The target is a MarR family transcriptional regulator from Nitrobacteraceae.

Target sequence: MSNLKDPSNIDEYLAFRIYNLGKLAARGAGMMLRRELGIGRRDWRILAYVAQRPGLSLGELAEVADIEPELASRGVGKLVGSGIIAKTRLPENKRLLALSLTDAGQALYEQAQRKTKAYNRDFAACLSDEDAHVLDRLLRKLSERAAELTHLQAAAGGQDDIVE

Starting binder sequence: GKVDIFLAMFLESQANELYEESKEYLYRQGLSEKTKKGRKLIKELLFARDDFFESLDRIAADPNGSEEDVRAAVAKYLANVKTILAKVGQ

Computed backbone of the complex, before any changes:
Amino acid sequence: MSNLKDPSNIDEYLAFRIYNLGKLAARGAGMMLRRELGIGRRDWRILAYVAQRPGLSLGELAEVADIEPELASRGVGKLVGSGIIAKTRLPENKRLLALSLTDAGQALYEQAQRKTKAYNRDFAACLSDEDAHVLDRLLRKLSERAAELTHLQAAAGGQDDIVE
Amino acid sequence: GKVDIFLAMFLESQANELYEESKEYLYRQGLSEKTKKGRKLIKELLFARDDFFESLDRIAADPNGSEEDVRAAVAKYLANVKTILAKVGQ
Repeated sequence: MSNLKDPSNIDEYLAFRIYNLGKLAARGAGMMLRRELGIGRRDWRILAYVAQRPGLSLGELAEVADIEPELASRGVGKLVGSGIIAKTRLPENKRLLALSLTDAGQALYEQAQRKTKAYNRDFAACLSDEDAHVLDRLLRKLSERAAELTHLQAAAGGQDDIVE
Repeated sequence: GKVDIFLAMFLESQANELYEESKEYLYRQGLSEKTKKGRKLIKELLFARDDFFESLDRIAADPNGSEEDVRAAVAKYLANVKTILAKVGQ
């Protein structure tokens, strides 16, 4: 009998099942955003972080969004060129350019937010309210455990970074 | 479109592997983030992969997207990587 705690092959490992589910869901949402708003998955991530944290520098954006710095620069550059993001200097913020949404960018973000919320509702609609609440609790539990195990691995391997 | 979502996911995984293998090749040639030429070539590899992912996303979102379009995107990506890596000897 296959179960979550005793997988029969690599595809049944809990981490791979969660990862593959996440990839499938993200691609579907990305296809929807591309079709309906002409923006890609990375554009959505950039829009969302800039909207929620106005004033981020490019470097801060790359870090919080987990985007390679050169790709964040490229993505922001395209959004600046299309009038969606503005670079502004804040007097007390040292000379670094702060990112913010233009009026057009705010409107696009709000449309994308509505569509991604609707997409998420459709995705979760296969679950009863009861099952959705249980799943939410279980995902939090697994997230906490994964963080604990990751910290344990970092502590165990930090002194032997030169692997022979 | 008619693009198999699992094929697209597989191709993205393969592109990630090629990117890492290409960087390892550069490292063995003494070209890394610490050299001007290495930074330039790594950036070119990164952008080639990014262009490929963008192409796959566009094809997947296009109602008329086809497997022929996917094959063309793959061929273009591989040619770009080959061209970039050929610059190592220059």

All structures and binding effects described here are computed, and only experiments could confirm them.

Would you expect the binder substitutions F6Y+A8V, in trial 1, to help the starting design engage the target?

Prediction: Yes, they should help. Both lie in the binder's first helix. Phe6 has no lasting contact with the target, whereas Tyr6 rests against the target's Leu24. Val8, like the alanine it replaces, only grazes the target's Arg27. Meanwhile, contact with the target's Met31 passes from the binder's Ala60 to its Ile5. Covering a hydrophobic leucine with an aromatic ring is a plausible source of the gain, though the two substitutions are not tested apart. This variant becomes the running best, the design on which a trial is built and against which it is judged.

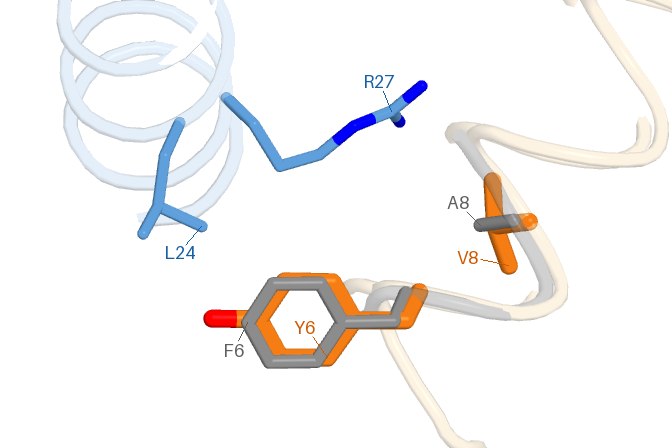
F6Y+A8V beside the target's Leu24 and Arg27, with old side chains in gray, new ones in orange and target residues in blue. In every panel, a dashed line is a polar contact in that particular model; only those that persist from model to model count as bonds in the text.

How would you describe the impact of F47N+D50Y+R58E on binding in trial 2?

Prediction: Strongly negative, most likely. All three sit in the binder's second helix. Phe47 lies against the target's Glu70, Leu71 and Arg74, while the smaller Asn47 hydrogen-bonds to Glu70 and Arg74 and loses the leucine. Asp50 forms salt bridges with the target's Arg42 and Arg74 and touches Leu71. Tyr50 reaches all three but has no charge to offer. Glu58 turns a like-charge encounter with the target's Arg34 into a salt bridge, and the binder's Glu54 and Asp57 now pair with Arg42. These new pairs apparently cannot make up for the lost ring and carboxylate. The running best is unchanged.

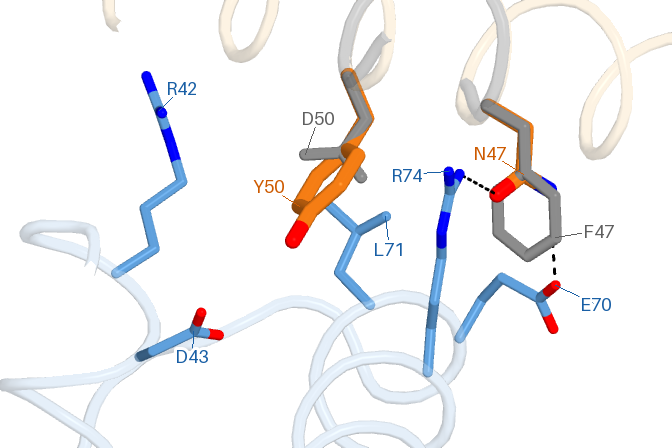
D50Y and F47N with the target's Arg42, Asp43, Glu70, Leu71 and Arg74.

What happens to binding in the G1S+S13D+E17A+R58I variant of trial 3?

Prediction: It likely goes up. In the first helix, Ser13 has no regular partner, but Asp13 forms a salt bridge with the target's Lys23. In the second, Ile58 keeps the contact that Arg58 makes with the target's Arg34, without bringing two positive charges together. Positions 1 and 17 stay out of contact before and after. Either the added attraction or the relieved repulsion could account for the gain. All four substitutions are carried into the new running best.

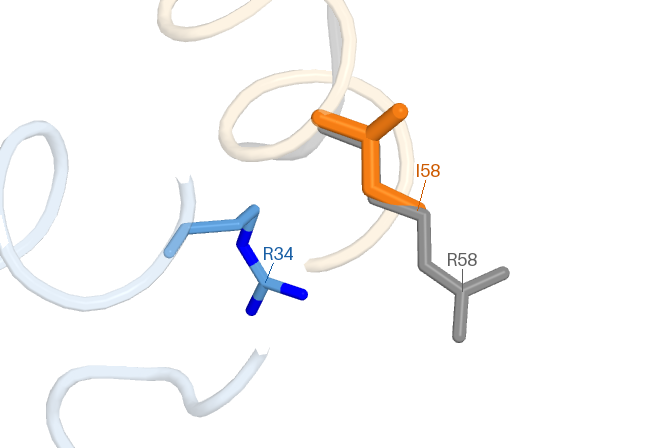
R58I next to the target's Arg34.

Would you expect D50L+D57E+A61E, in trial 4, to help this binder engage the target?

Prediction: No, they should hinder engagement severely. The variant cannot be placed on the target with confidence, so only the old contacts can guide us. Leu50 cannot form the salt bridges that Asp50 makes with the target's Arg42 and Arg74. Glu57 keeps its charge but is longer than Asp57, which pairs with the target's Arg27 and Arg41. Glu61 puts a larger, charged group where Ala61 sits against the target's Arg34 and makes a backbone hydrogen bond to Arg35. Any of these could contribute, and none is kept.

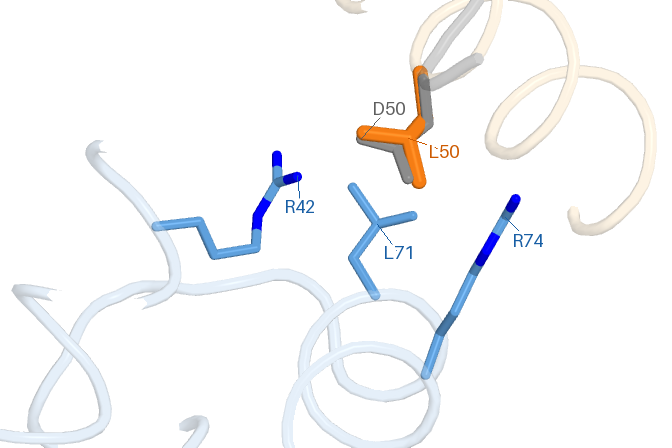
D50L with the target's Arg42, Leu71 and Arg74.

How would you describe the impact of E54R+A61S on binding in trial 5?

Prediction: Negative, most likely. Both are in the second helix, facing the target's Arg34. Glu54 forms a salt bridge with that arginine, whereas Arg54, now sharing its charge, finds no stable partner. Ser61 only brushes the target's Met31 and Arg34, giving up the closer fit of Ala61 and its backbone hydrogen bond to Arg35. The binder seems to loosen its hold on Arg34 at two places at once. The running best stands.

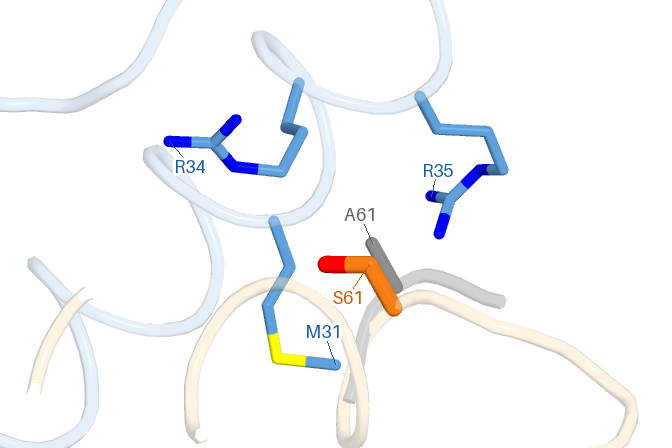
A61S with the target's Met31, Arg34 and Arg35.

What happens to binding in the I5V+D57A variant of trial 6?

Prediction: It likely goes down. Val5, in the first helix, keeps the contact that Ile5 has with the target's Arg27 and also meets Leu24, so little appears lost there. Ala57, however, surrenders the salt bridges of Asp57 to the target's Arg27 and Arg41 and just skims Arg34. The missing carboxylate is the likelier cause, although it is not tested alone. Neither substitution is retained.

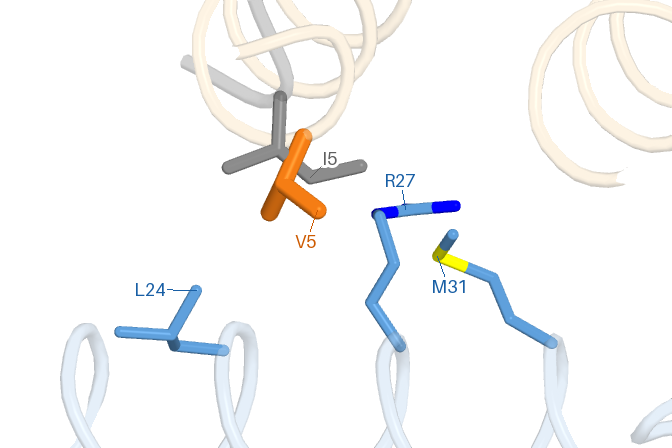
I5V with the target's Leu24, Arg27 and Met31.

Would you expect D50L+A60R, in trial 7, to help this binder engage the target?

Prediction: No, they should hinder engagement greatly. No reliable bound arrangement emerges. Leu50 again removes the negative charge between the target's Arg42 and Arg74. Ala60 lightly touches the target's Arg27, Met31 and Arg35, so Arg60 would bring a long, positive side chain close to two more arginines. Both changes appear ill suited to so basic a surface, and the running best stays as it is.

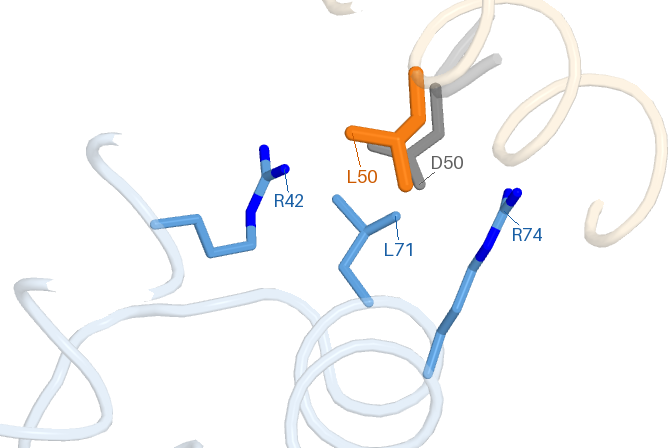
D50L among the target's Arg42, Leu71 and Arg74.

How would you describe the impact of D13E+D50A+I58M on binding in trial 8?

Prediction: Negative, most likely. Two of the substitutions preserve their contacts: Glu13 still pairs with the target's Lys23, and Met58 still leans on its Arg34. Ala50 keeps the contact with the target's Leu71 but loses both salt bridges, to Arg42 and Arg74. That points to the charge of Asp50 as the main loss. The drop is milder than in the trials with tyrosine or leucine here, perhaps because alanine adds no bulk, though the accompanying substitutions differ too. The variant is set aside.

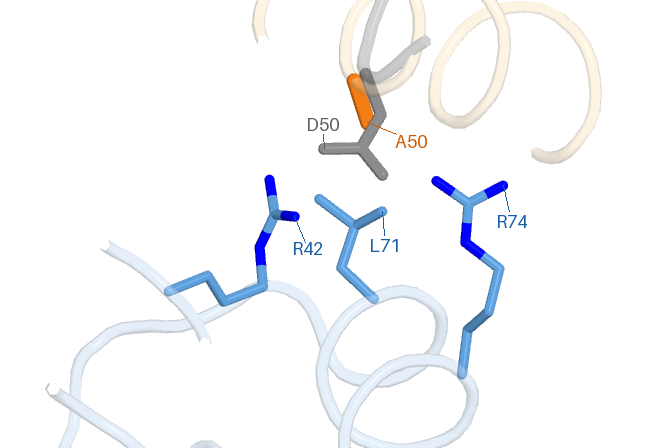
D50A with the target's Arg42, Leu71 and Arg74.

What happens to binding in the E12L+L46V+I58V+A60I variant of trial 9?

Prediction: It likely falls sharply. The model finds no convincing way to seat this binder. Leu12 removes the first-helix carboxylate that pairs with the target's Arg27 and Arg41. In the second helix, valines shorten Leu46 and Ile58, which rest on the target's Leu71 and Arg34 respectively, while Ile60 adds bulk near its Arg27, Met31 and Arg35. Losing two salt bridges is a reasonable suspect, but the four effects cannot be separated. The running best is kept.

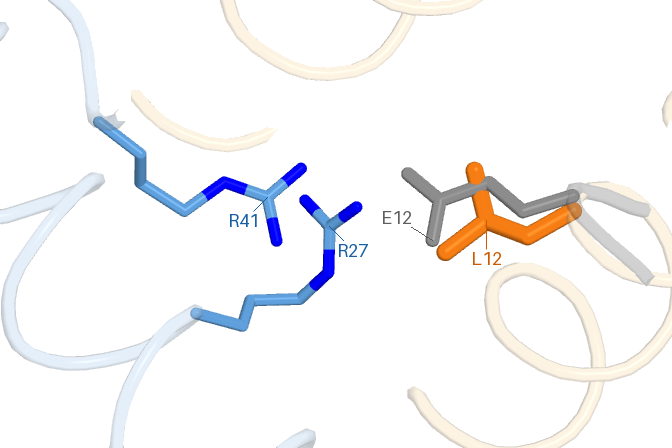
E12L with the target's Arg27 and Arg41, the variant overlaid on the earlier design's pose.

Would you expect S32G+F53I+V81A, in trial 10, to help this binder engage the target?

Prediction: Yes, they should help. Position 32, in a loop, and position 81, in the third helix, do not engage the target in either design. In the second helix, Phe53 has no consistent contact and Ile53 only just reaches the target's Arg41. Elsewhere, the binder's Val8 settles against the target's Arg27. These small changes do not really explain the gain, which may come from a subtle shift in how the binder's helices fit together. All three substitutions join the running best.

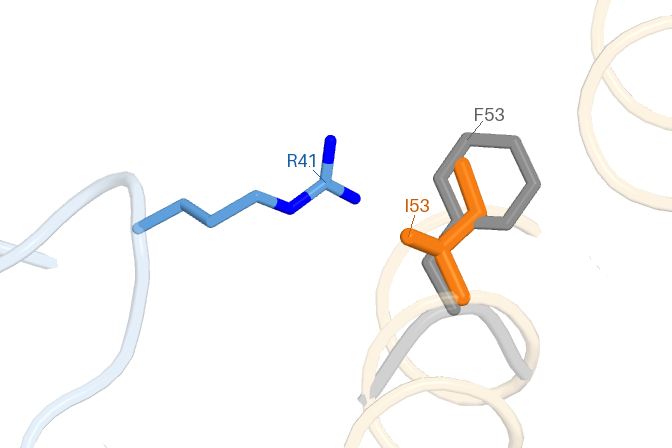
F53I near the target's Arg41.

How would you describe the impact of Q14G+E21A+K82A on binding in trial 11?

Prediction: Negligible, most likely. Gln14 and Glu21 in the first helix and Lys82 in the third have no sustained contact with the target, and neither do their smaller replacements. Glycine can weaken a helix, but no net cost shows here. With nothing gained, the substitutions are not carried forward.

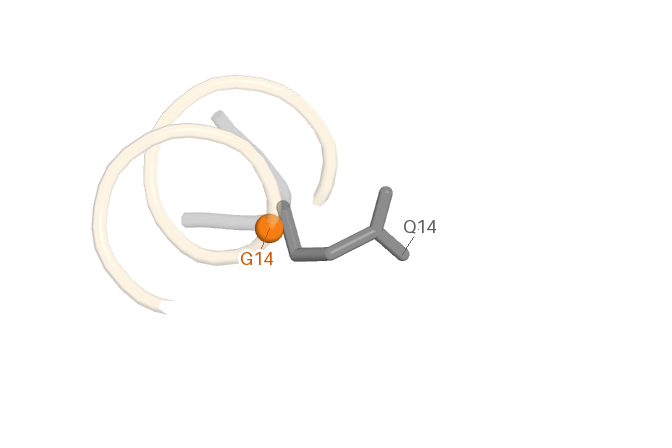
Q14G, with no target residue close enough to be drawn.

What happens to binding in the E33P+I42R+D69Q variant of trial 12?

Prediction: It likely stays put. The binder's positions 33, 42 and 69 lie in a loop, the second helix and the third helix, and none holds a contact with the target before or after. The binder's Val8 slips off the target's Arg27 with little apparent consequence. The binder also becomes more positive, which suggests that charge matters mainly where it meets the target. The running best remains in place.

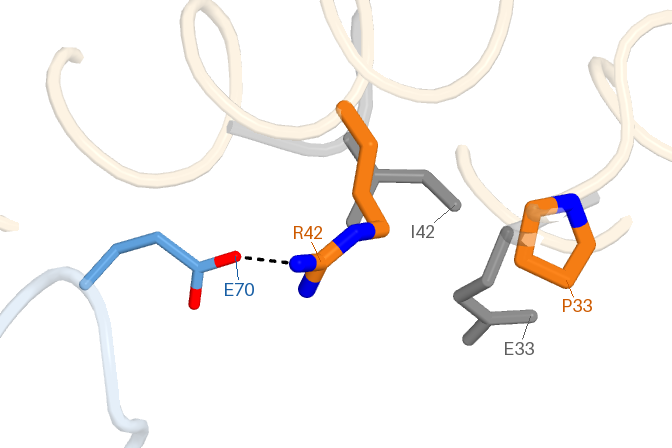
I42R and E33P, shown with the target's Glu70.

Would you expect M9F+E12K+K43F+F47L, in trial 13, to help this binder engage the target?

Prediction: No, they should hinder engagement badly. The calculation yields no trustworthy complex. Lys12 reverses the charge facing the target's Arg27 and Arg41, probably turning attraction into repulsion. Phe9 puts a rigid ring where flexible Met9 fits against the target's Lys23 and Leu24. Leu47 offers less surface than Phe47 to the target's Glu70, Leu71 and Arg74, and Phe43 replaces a lysine that only glances off Glu70. Both binding helices are altered at once, so no single cause can be named. None of this is kept.

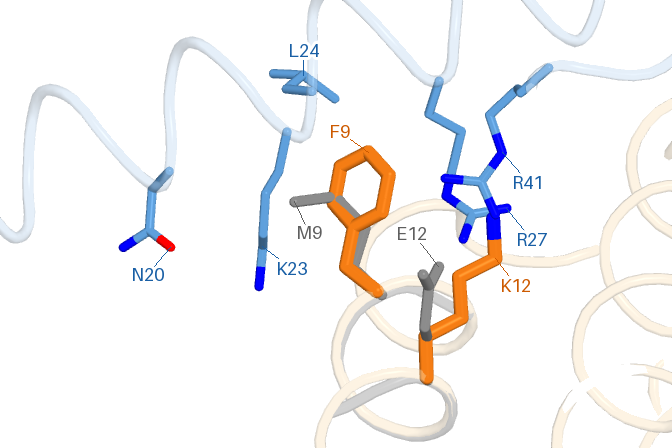
M9F and E12K with the target's Asn20, Lys23, Leu24, Arg27 and Arg41, the variant overlaid on the earlier design's pose.

How would you describe the impact of E12M+F47N+E54F on binding in trial 14?

Prediction: Strongly negative, most likely. Here too, the binder's placement is uncertain. Met12 and Phe54 remove the carboxylates that pair with the target's Arg27 and Arg41 and with its Arg34, while Asn47 takes away the ring that covers the target's Leu71. Leucine, lysine and methionine at position 12 have each come with a large predicted loss, which suggests a need for negative charge there, although other substitutions always accompany them. The running best holds.

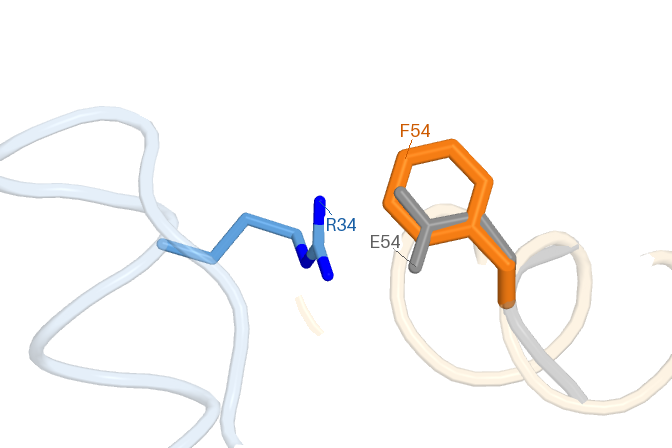
E54F with the target's Arg34, the variant overlaid on the earlier design's pose.

What happens to binding in the I5A+V8I+D50E+E54W variant of trial 15?

Prediction: It likely drops a long way. Ala5 loses the contacts that Ile5 makes with the target's Leu24 and Arg27, while Ile8 stays on Arg27 as Val8 does. Glu50 keeps the salt bridge to the target's Arg42 and the contact with Leu71, but no longer pairs with Arg74, so the length of this acid may matter as well as its charge. Trp54 lies against the target's Arg34 but cannot replace the salt bridge of Glu54. The losses probably add up, and the variant is dropped.

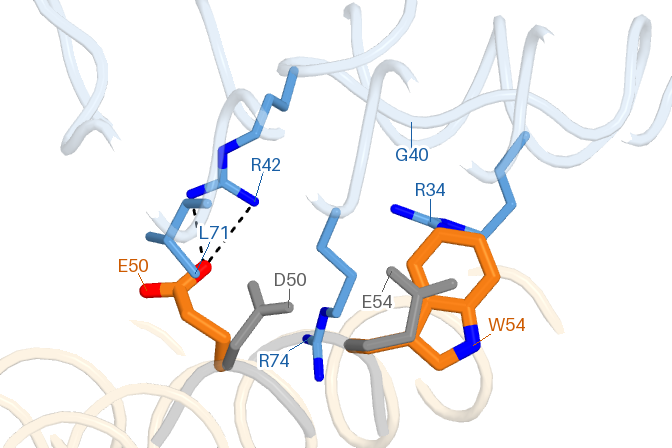
D50E and E54W with the target's Arg34, Gly40, Arg42, Leu71 and Arg74.

The best design overall is the one from trial 10, carrying G1S+F6Y+A8V+S13D+E17A+S32G+F53I+R58I+V81A. It is predicted to bind far better than the starting design, and its interface is modelled with confidence.

Final binder sequence: SKVDIYLVMFLEDQANALYEESKEYLYRQGLGEKTKKGRKLIKELLFARDDFIESLDIIAADPNGSEEDVRAAVAKYLANAKTILAKVGQ

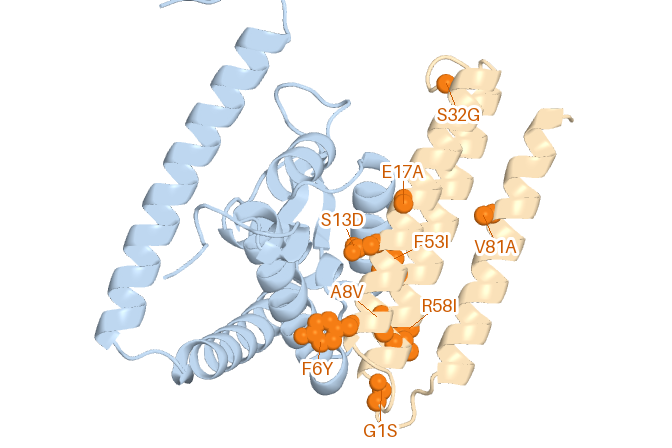
The whole final complex, with the target in pale blue, the binder in pale orange and side chains that differ from the start as orange spheres.

What, then, does this target want from a binder? The predictions favor, above all, acidic side chains placed to meet its arginines. The binder's Glu12 and Asp57 both pair with the target's Arg27 and Arg41, its Asp50 with Arg42 and Arg74, and its Glu54 with Arg34. Every variant that replaces one of these four fares worse, including those that lengthen an aspartate to glutamate, though always alongside other substitutions. The binder's Asp13 adds a salt bridge to the target's Lys23. Its Asp51 and Arg49, never varied, pair with Arg74 and Glu68 respectively.

Between these charges, the predictions favor nonpolar side chains of fitting size. In the first helix, the binder's Ile5, Val8 and Met9 cover the target's Lys23, Leu24 and Arg27. The early contact of Tyr6 with Leu24 is not a feature of the final interface. In the second helix, the binder's Leu46 and aromatic Phe47 cover the patch around the target's Leu71, its Ile58 rests on Arg34, and alanine appears to suit positions 60 and 61 near Met31 and Arg34.

The predictions argue against facing the target's arginines with positive charge, trading salt bridges for hydrophobic bulk, shrinking Phe47, cutting Ile5 back to alanine, or enlarging Ala60 and Ala61.